The surface this nanobody covers is made mostly of loops, with helices at its edges, and it offers aromatic and aliphatic side chains beside a cluster of charged ones. It belongs to a response regulator receiver domain-containing protein from Pseudorhodoferax.

Target sequence: MHSHSAFAYKGGPSRSLASSEASLPNDSGLSPMPQRVFLVEDNPLIRQTMTEMLEDVAGACVVAWADSEQPAIAQMRREPWDVALVDLFLREGSGLGVARAFMQRAAHQRLYVVTNYATPDIRERCMRQRVDGVFDKSTELDRLLAALEHGDSA

Starting nanobody: QVQLQESGGGLVQPGGSLRLSCAASGLTSDNYVFGWFRQAPGKEREFVAMIATGLGFTDYADSVKGRFTISRDNGKNTVYLQMDSLKPEDTAVYYCAAVQPGDRRFQDESEYDSWGQGTQVTVSS

All structures and binding effects described here are computed estimates, which only experiments could confirm. Residues are numbered sequentially along each chain, without an antibody numbering scheme.

At the start, the binder's CDR1 places N31 in a hydrogen bond with the backbone of target G93. In CDR2, L55 rests against target L88, F89, S94 and L96 and bonds through its backbone to R125, while binder F57 lies against target F89, Y117 and I122. In CDR3, F106 also meets target F89 and Y117, with a backbone hydrogen bond to the latter. Binder D103 forms a salt bridge with target K137, bonds to N116 and touches I46, close to the acidic E41 and D87. Each round edits the parent sequence, meaning the best design so far.

Round 1 makes L55→A/F57→R/G102→P, and predicted binding is sharply reduced. The variant cannot be placed reliably on the target, so only the old contacts offer clues. Alanine removes most of the leucine that met target L88, F89 and L96, and arginine puts a charge where a ring lay among hydrophobic groups. Proline may also distort CDR3, and the three effects cannot be separated.

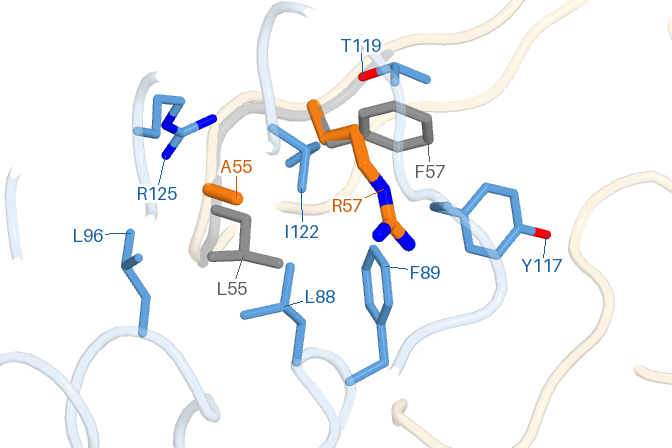
F57→R and L55→A laid onto the parent's pose near target F89, L96 and Y117, with old side chains gray, new ones orange and target residues blue. The close-ups each come from a single predicted structure, whose polar contacts are dashed; the text goes by what most predictions agree on, which may be fewer bonds.

Round 2 tries L55→I/F57→L/Q100→E/E111→Y, which reduces predicted binding. Again the pose is uncertain. In the parent, binder Q100 only grazes target R91 and binder E111 has no steady partner, so suspicion falls more naturally on the CDR2 pair, perhaps on the loss of the ring beside target F89 and Y117.

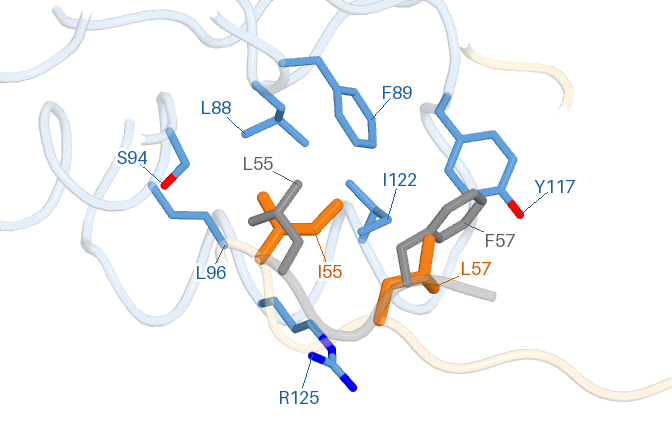
L55→I and F57→L with target L88, F89, L96, Y117 and I122.

With L55→I/D103→E/F106→L in round 3, predicted binding is greatly reduced. No dependable complex emerges. Glutamate keeps the charge at binder position 103, but its extra carbon may misplace that charge among target K137, E41 and D87. Leucine at 106 also offers less surface to the target's aromatic rings.

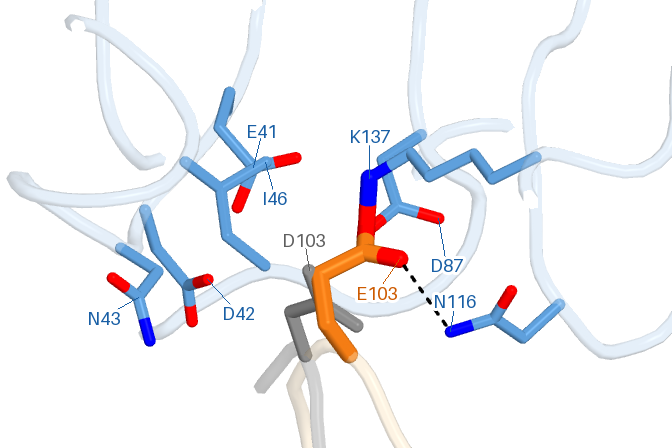
D103→E among target E41, D87, N116 and K137.

Round 4 introduces N31→K/A52→L/G102→L, and predicted binding is much reduced. Binder A52 and G102 are tiny residues at the fringe of target F89, where leucines could cause crowding, and lysine may not reproduce the bond from binder N31 to target G93. Without a trustworthy pose, both ideas remain conjecture.

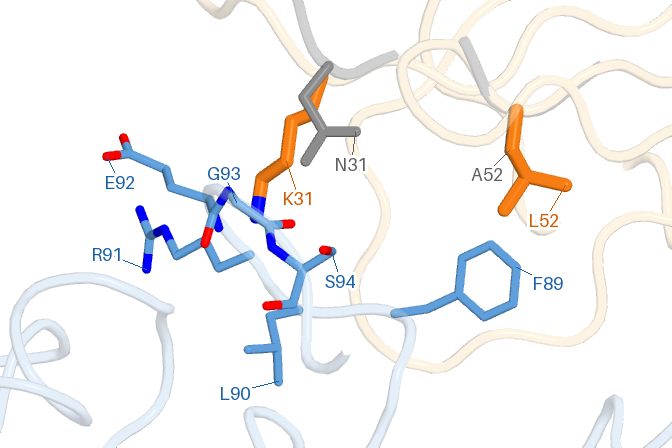
N31→K and A52→L laid onto the parent's pose beside the target loop from F89 to S94.

Round 5 makes the single edit Q107→N, and predicted binding is greatly improved. The glutamine had no lasting contact, whereas the asparagine, one carbon shorter, settles against target Y117. Binder M50 and D59 now reach that tyrosine too, suggesting that the shorter amide lets the surrounding surface fit more closely. The gain comes although binder D103 loses its bond to target N116 and nears the acidic D42. N107 enters the parent sequence.

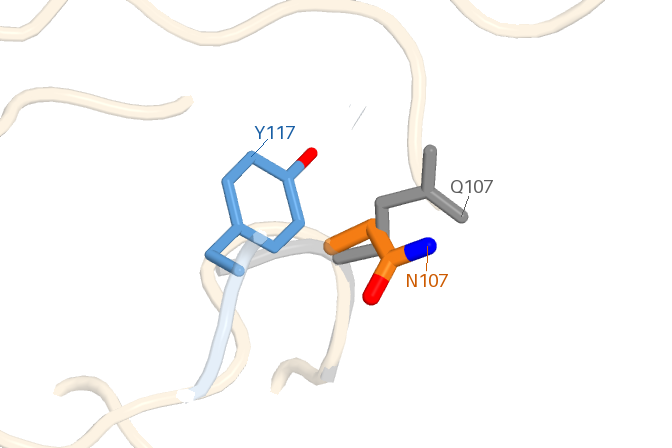
Q107→N beside target Y117, with the old binder laid onto the new pose.

In round 6, G54→L/L55→I/G56→D/R105→L improves predicted binding. Binder L54 reaches target G93, where glycine had no steady contact, and I55 lies against target L88, F89 and L96. Binder D56 brings a complementary charge near target R125, though contact stays slight. At 105, the binder trades a salt bridge to target D136 and a hydrogen bond to S138 for packing against N116. Elsewhere, binder D103 gains contacts with target E41, D42 and N43, while binder N31 loses bonds to target L90 and R91. Added packing plausibly outweighs the lost polar bonds, and all four edits are kept.

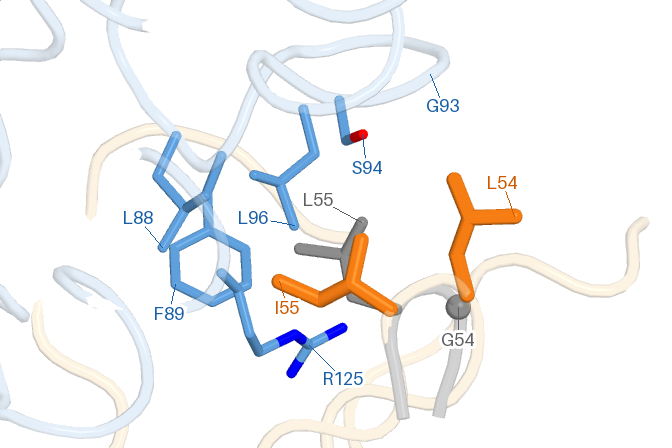
L55→I and G54→L with target L88, F89, G93 and L96.

Round 7 brings P101→A/L105→N/N107→D, and predicted binding is improved. All three new residues merely skim the target, so their own contacts explain little. However, binder N31 now hydrogen-bonds to the backbone of target L90, R91 and G93. Removing a rigid proline beside that loop may permit this, though no variant isolates the effect. The three edits join the parent sequence.

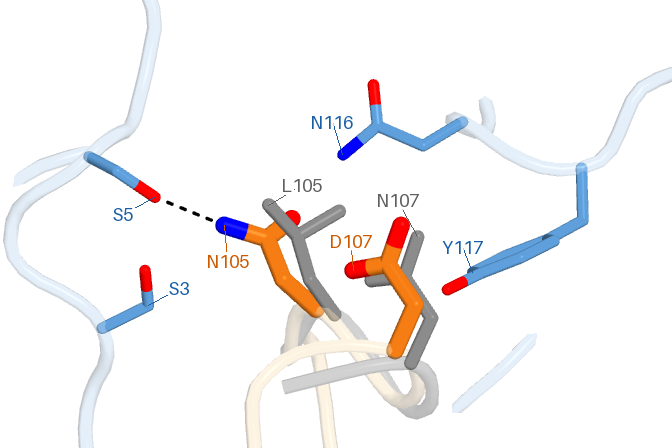
L105→N and N107→D with target S3, S5, N116 and Y117.

Round 8 restores three starting residues through L54→G/I55→L/A101→P, and predicted binding is strongly reduced. Glycine gives up the packing against target G93. Leucine at 55 retains isoleucine's partners and adds target S94, while proline remains peripheral. The lost L54 contact is the most visible cause, but side-chain shape at 55 or loop stiffness at 101 could matter as well.

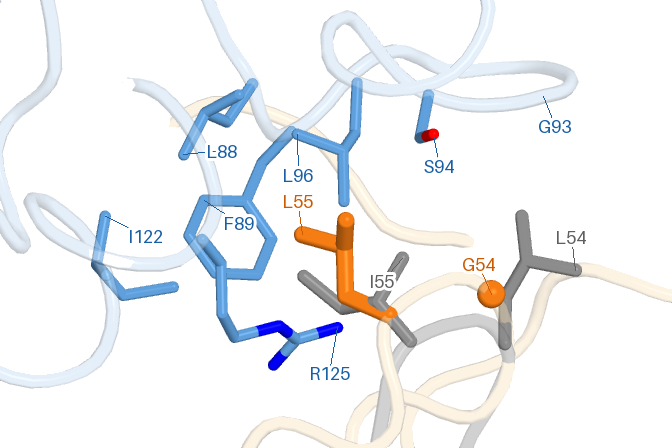
I55→L and L54→G near target F89, G93, S94 and L96.

After A52→Y/D103→W/R104→F/N105→Y in round 9, predicted binding is severely reduced. The variant has no well-defined position on the target. In the parent, binder A52 fits against target F89, and binder D103 pairs with target K137 while its backbone bonds to D42 and F89. Four aromatic replacements probably overfill this region, and tryptophan cannot form the salt bridge.

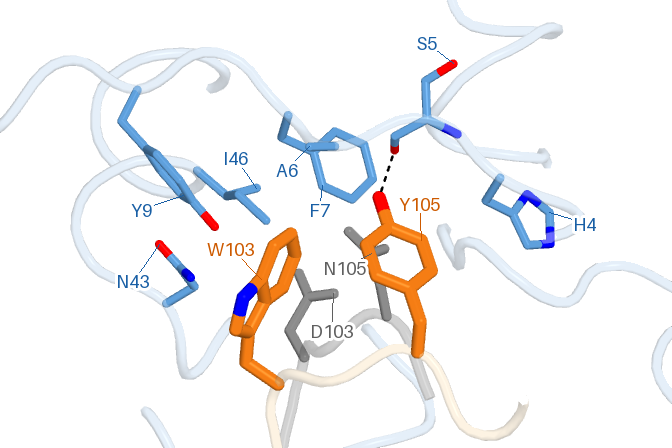
D103→W and N105→Y with target H4, F7, Y9, N43 and I46.

Round 10 tests N31→K/I55→Y/D113→V, leaving predicted binding greatly reduced. The tyrosine actually adds contacts, including hydrogen bonds to the backbone of target L88, G95 and L96. Lysine, however, only leans on target G93 and forfeits all of N31's bonds to that loop, and binder L54 shifts from target G93 to S94. Binder position 113 stays out of contact. The lost bonds or the tyrosine's bulk may be responsible; either way, more contacts at one position need not make a better interface.

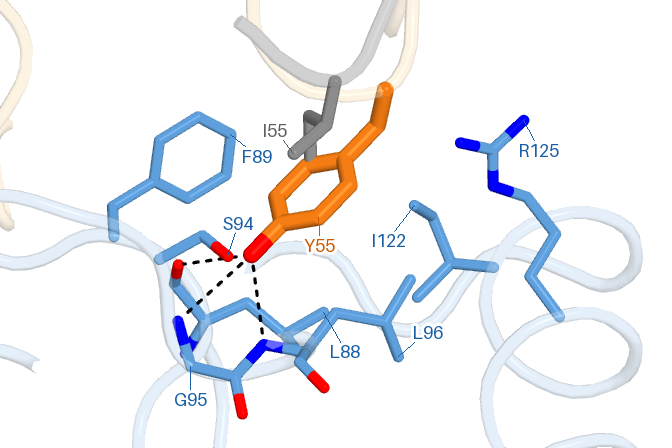
I55→Y with target L88, F89, G95, L96 and I122.

In round 11, L54→G/I55→L/N105→R/F106→L sharply reduces predicted binding. As in round 8, the packing against target G93 disappears. Binder R105 only brushes target Y117, and binder L106 keeps phenylalanine's partners with a smaller side chain. The reversions shared by the two rounds point to L54 and I55 as a useful pair, although other edits accompany them both times.

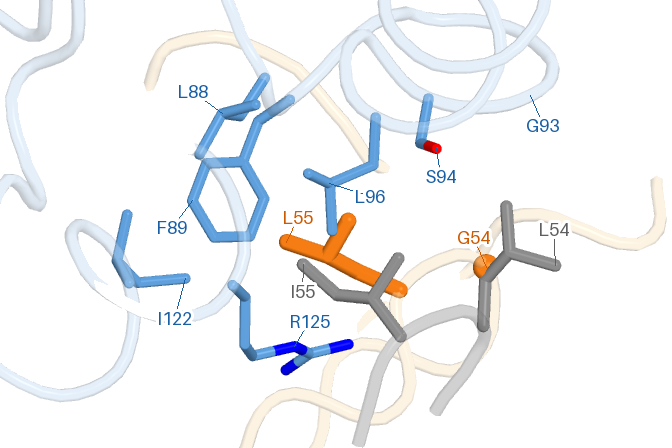
I55→L and L54→G beside target L88, F89, G93 and R125.

Round 12 makes I55→A alone, and predicted binding is greatly reduced. The backbone hydrogen bond to target R125 survives, but packing against L88, F89 and L96 vanishes, and binder F57 loses touch with target T119. Because only one residue changes, this is good evidence that the hydrophobic patch needs a substantial side chain to cover it.

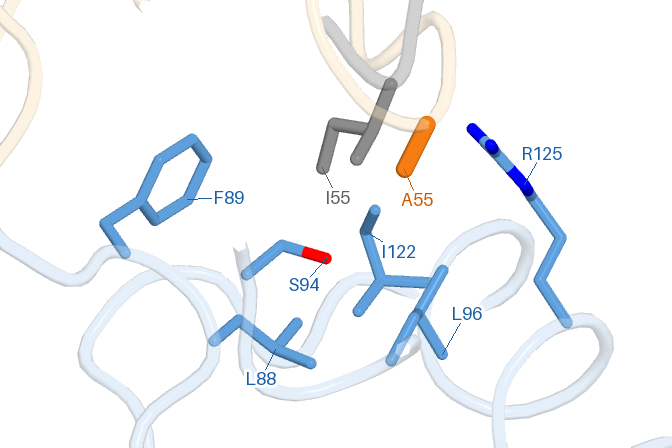
I55→A with target L88, F89, L96 and R125.

Round 13 combines D56→T/F57→L/D59→K/F106→W, and predicted binding is much reduced. Leucine at 57 no longer reaches target T119, and tryptophan at 106, despite its size, loses target F89. The backbone bond to target R125 passes from binder I55 to T56, and binder N31 loses its bond to target G93. Poorer aromatic packing is a likely contributor, though the removal of two negative charges may also count.

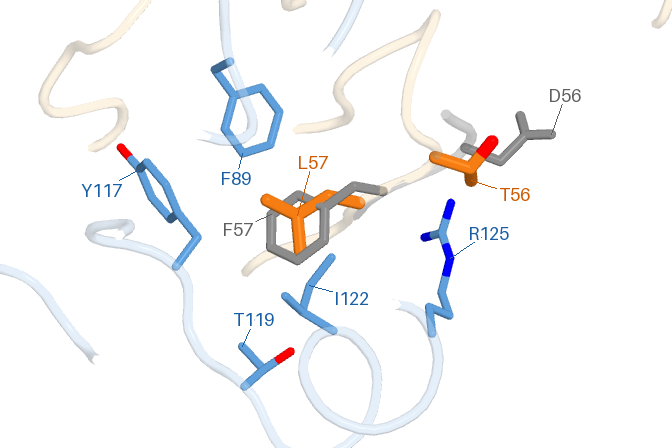
F57→L and D56→T with target F89, Y117, T119, I122 and R125.

With D56→K in round 14, predicted binding is reduced. The new residue gains a backbone hydrogen bond to target R125, but binder I55 loses contact with target L96. Reversing the charge near an arginine is probably unfavorable, and it may also unsettle the neighboring hydrophobic contact.

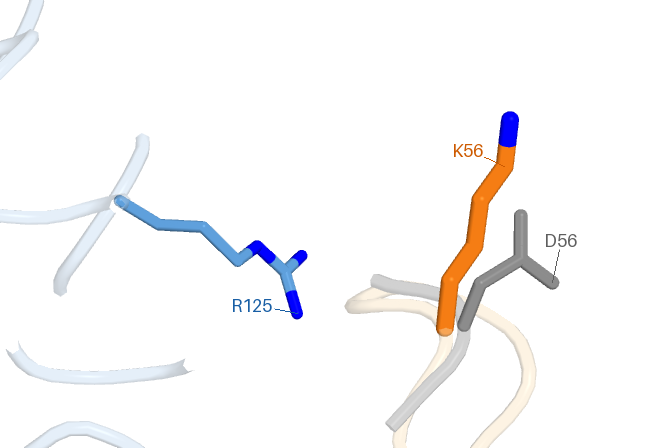
D56→K beside target R125.

Round 15 swaps an acid for its amide, D103→N, and predicted binding is reduced. Asparagine removes the like-charge pairing with target E41 and D87 and hydrogen-bonds to both, as well as to K137. Yet the K137 salt bridge is gone, along with the packing against target I46 and the backbone bond to F89. Those interactions appear to be worth more than relief from the nearby acids.

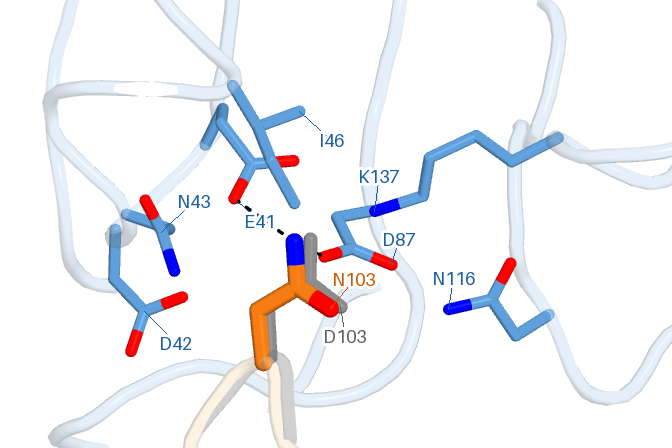
D103→N among target E41, N43, I46, D87 and K137.

In round 16, F106→I strongly reduces predicted binding. Isoleucine keeps both the packing and the backbone hydrogen bond with target Y117, but loses F89. A new backbone bond from binder R104 to target Y117 does not compensate. The phenyl ring seems valuable because it spans both of these target aromatics.

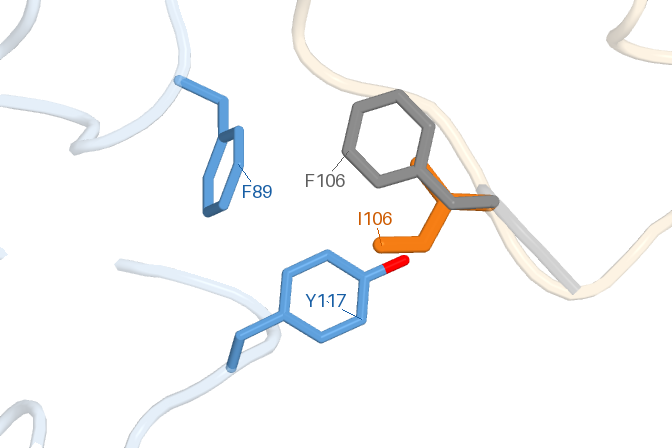
F106→I with target F89 and Y117.

The best design overall is the parent sequence established in round 7. It differs from the start by G54→L/L55→I/G56→D/P101→A/R105→N/Q107→D, its predicted binding is greatly improved, and its interface is modelled with confidence.

Final nanobody: QVQLQESGGGLVQPGGSLRLSCAASGLTSDNYVFGWFRQAPGKEREFVAMIATLIDFTDYADSVKGRFTISRDNGKNTVYLQMDSLKPEDTAVYYCAAVQAGDRNFDDESEYDSWGQGTQVTVSS

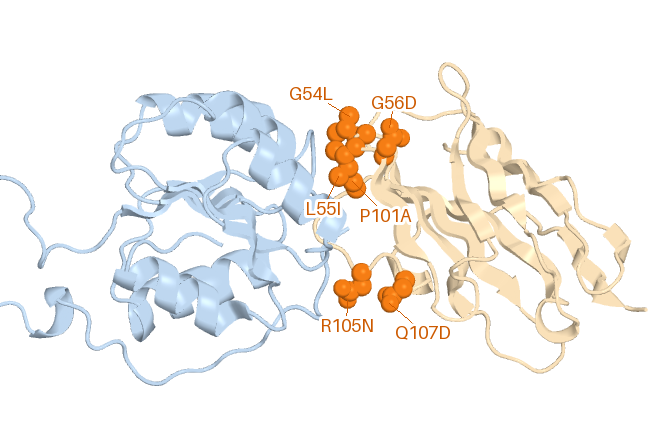
The whole final complex, with the target pale blue, the binder pale orange and side chains that differ from the start as orange spheres.

Against this target, the predictions favor a binder that surrounds target F89 and Y117 with well-fitted hydrophobic side chains. The clearest evidence is for a substantial aliphatic residue such as isoleucine at binder position 55, covering target L88, F89 and L96, and for phenylalanine at 106, bridging the two rings. Grouped edits suggest, less directly, keeping phenylalanine at 57, a small residue at 52 and leucine at 54 against target G93.

Around this core, the predictions favor short polar side chains on the binder: aspartate at 103 for target K137, asparagine at 31 for the backbone of target L90, R91 and G93, aspartate over lysine at 56 near target R125, and asparagine or aspartate at 107 near target Y117. They argue against trimming the hydrophobic core, neutralizing position 103, bringing positive charge into CDR2, or loading the closely fitting parts of CDR2 and CDR3 with bulky residues.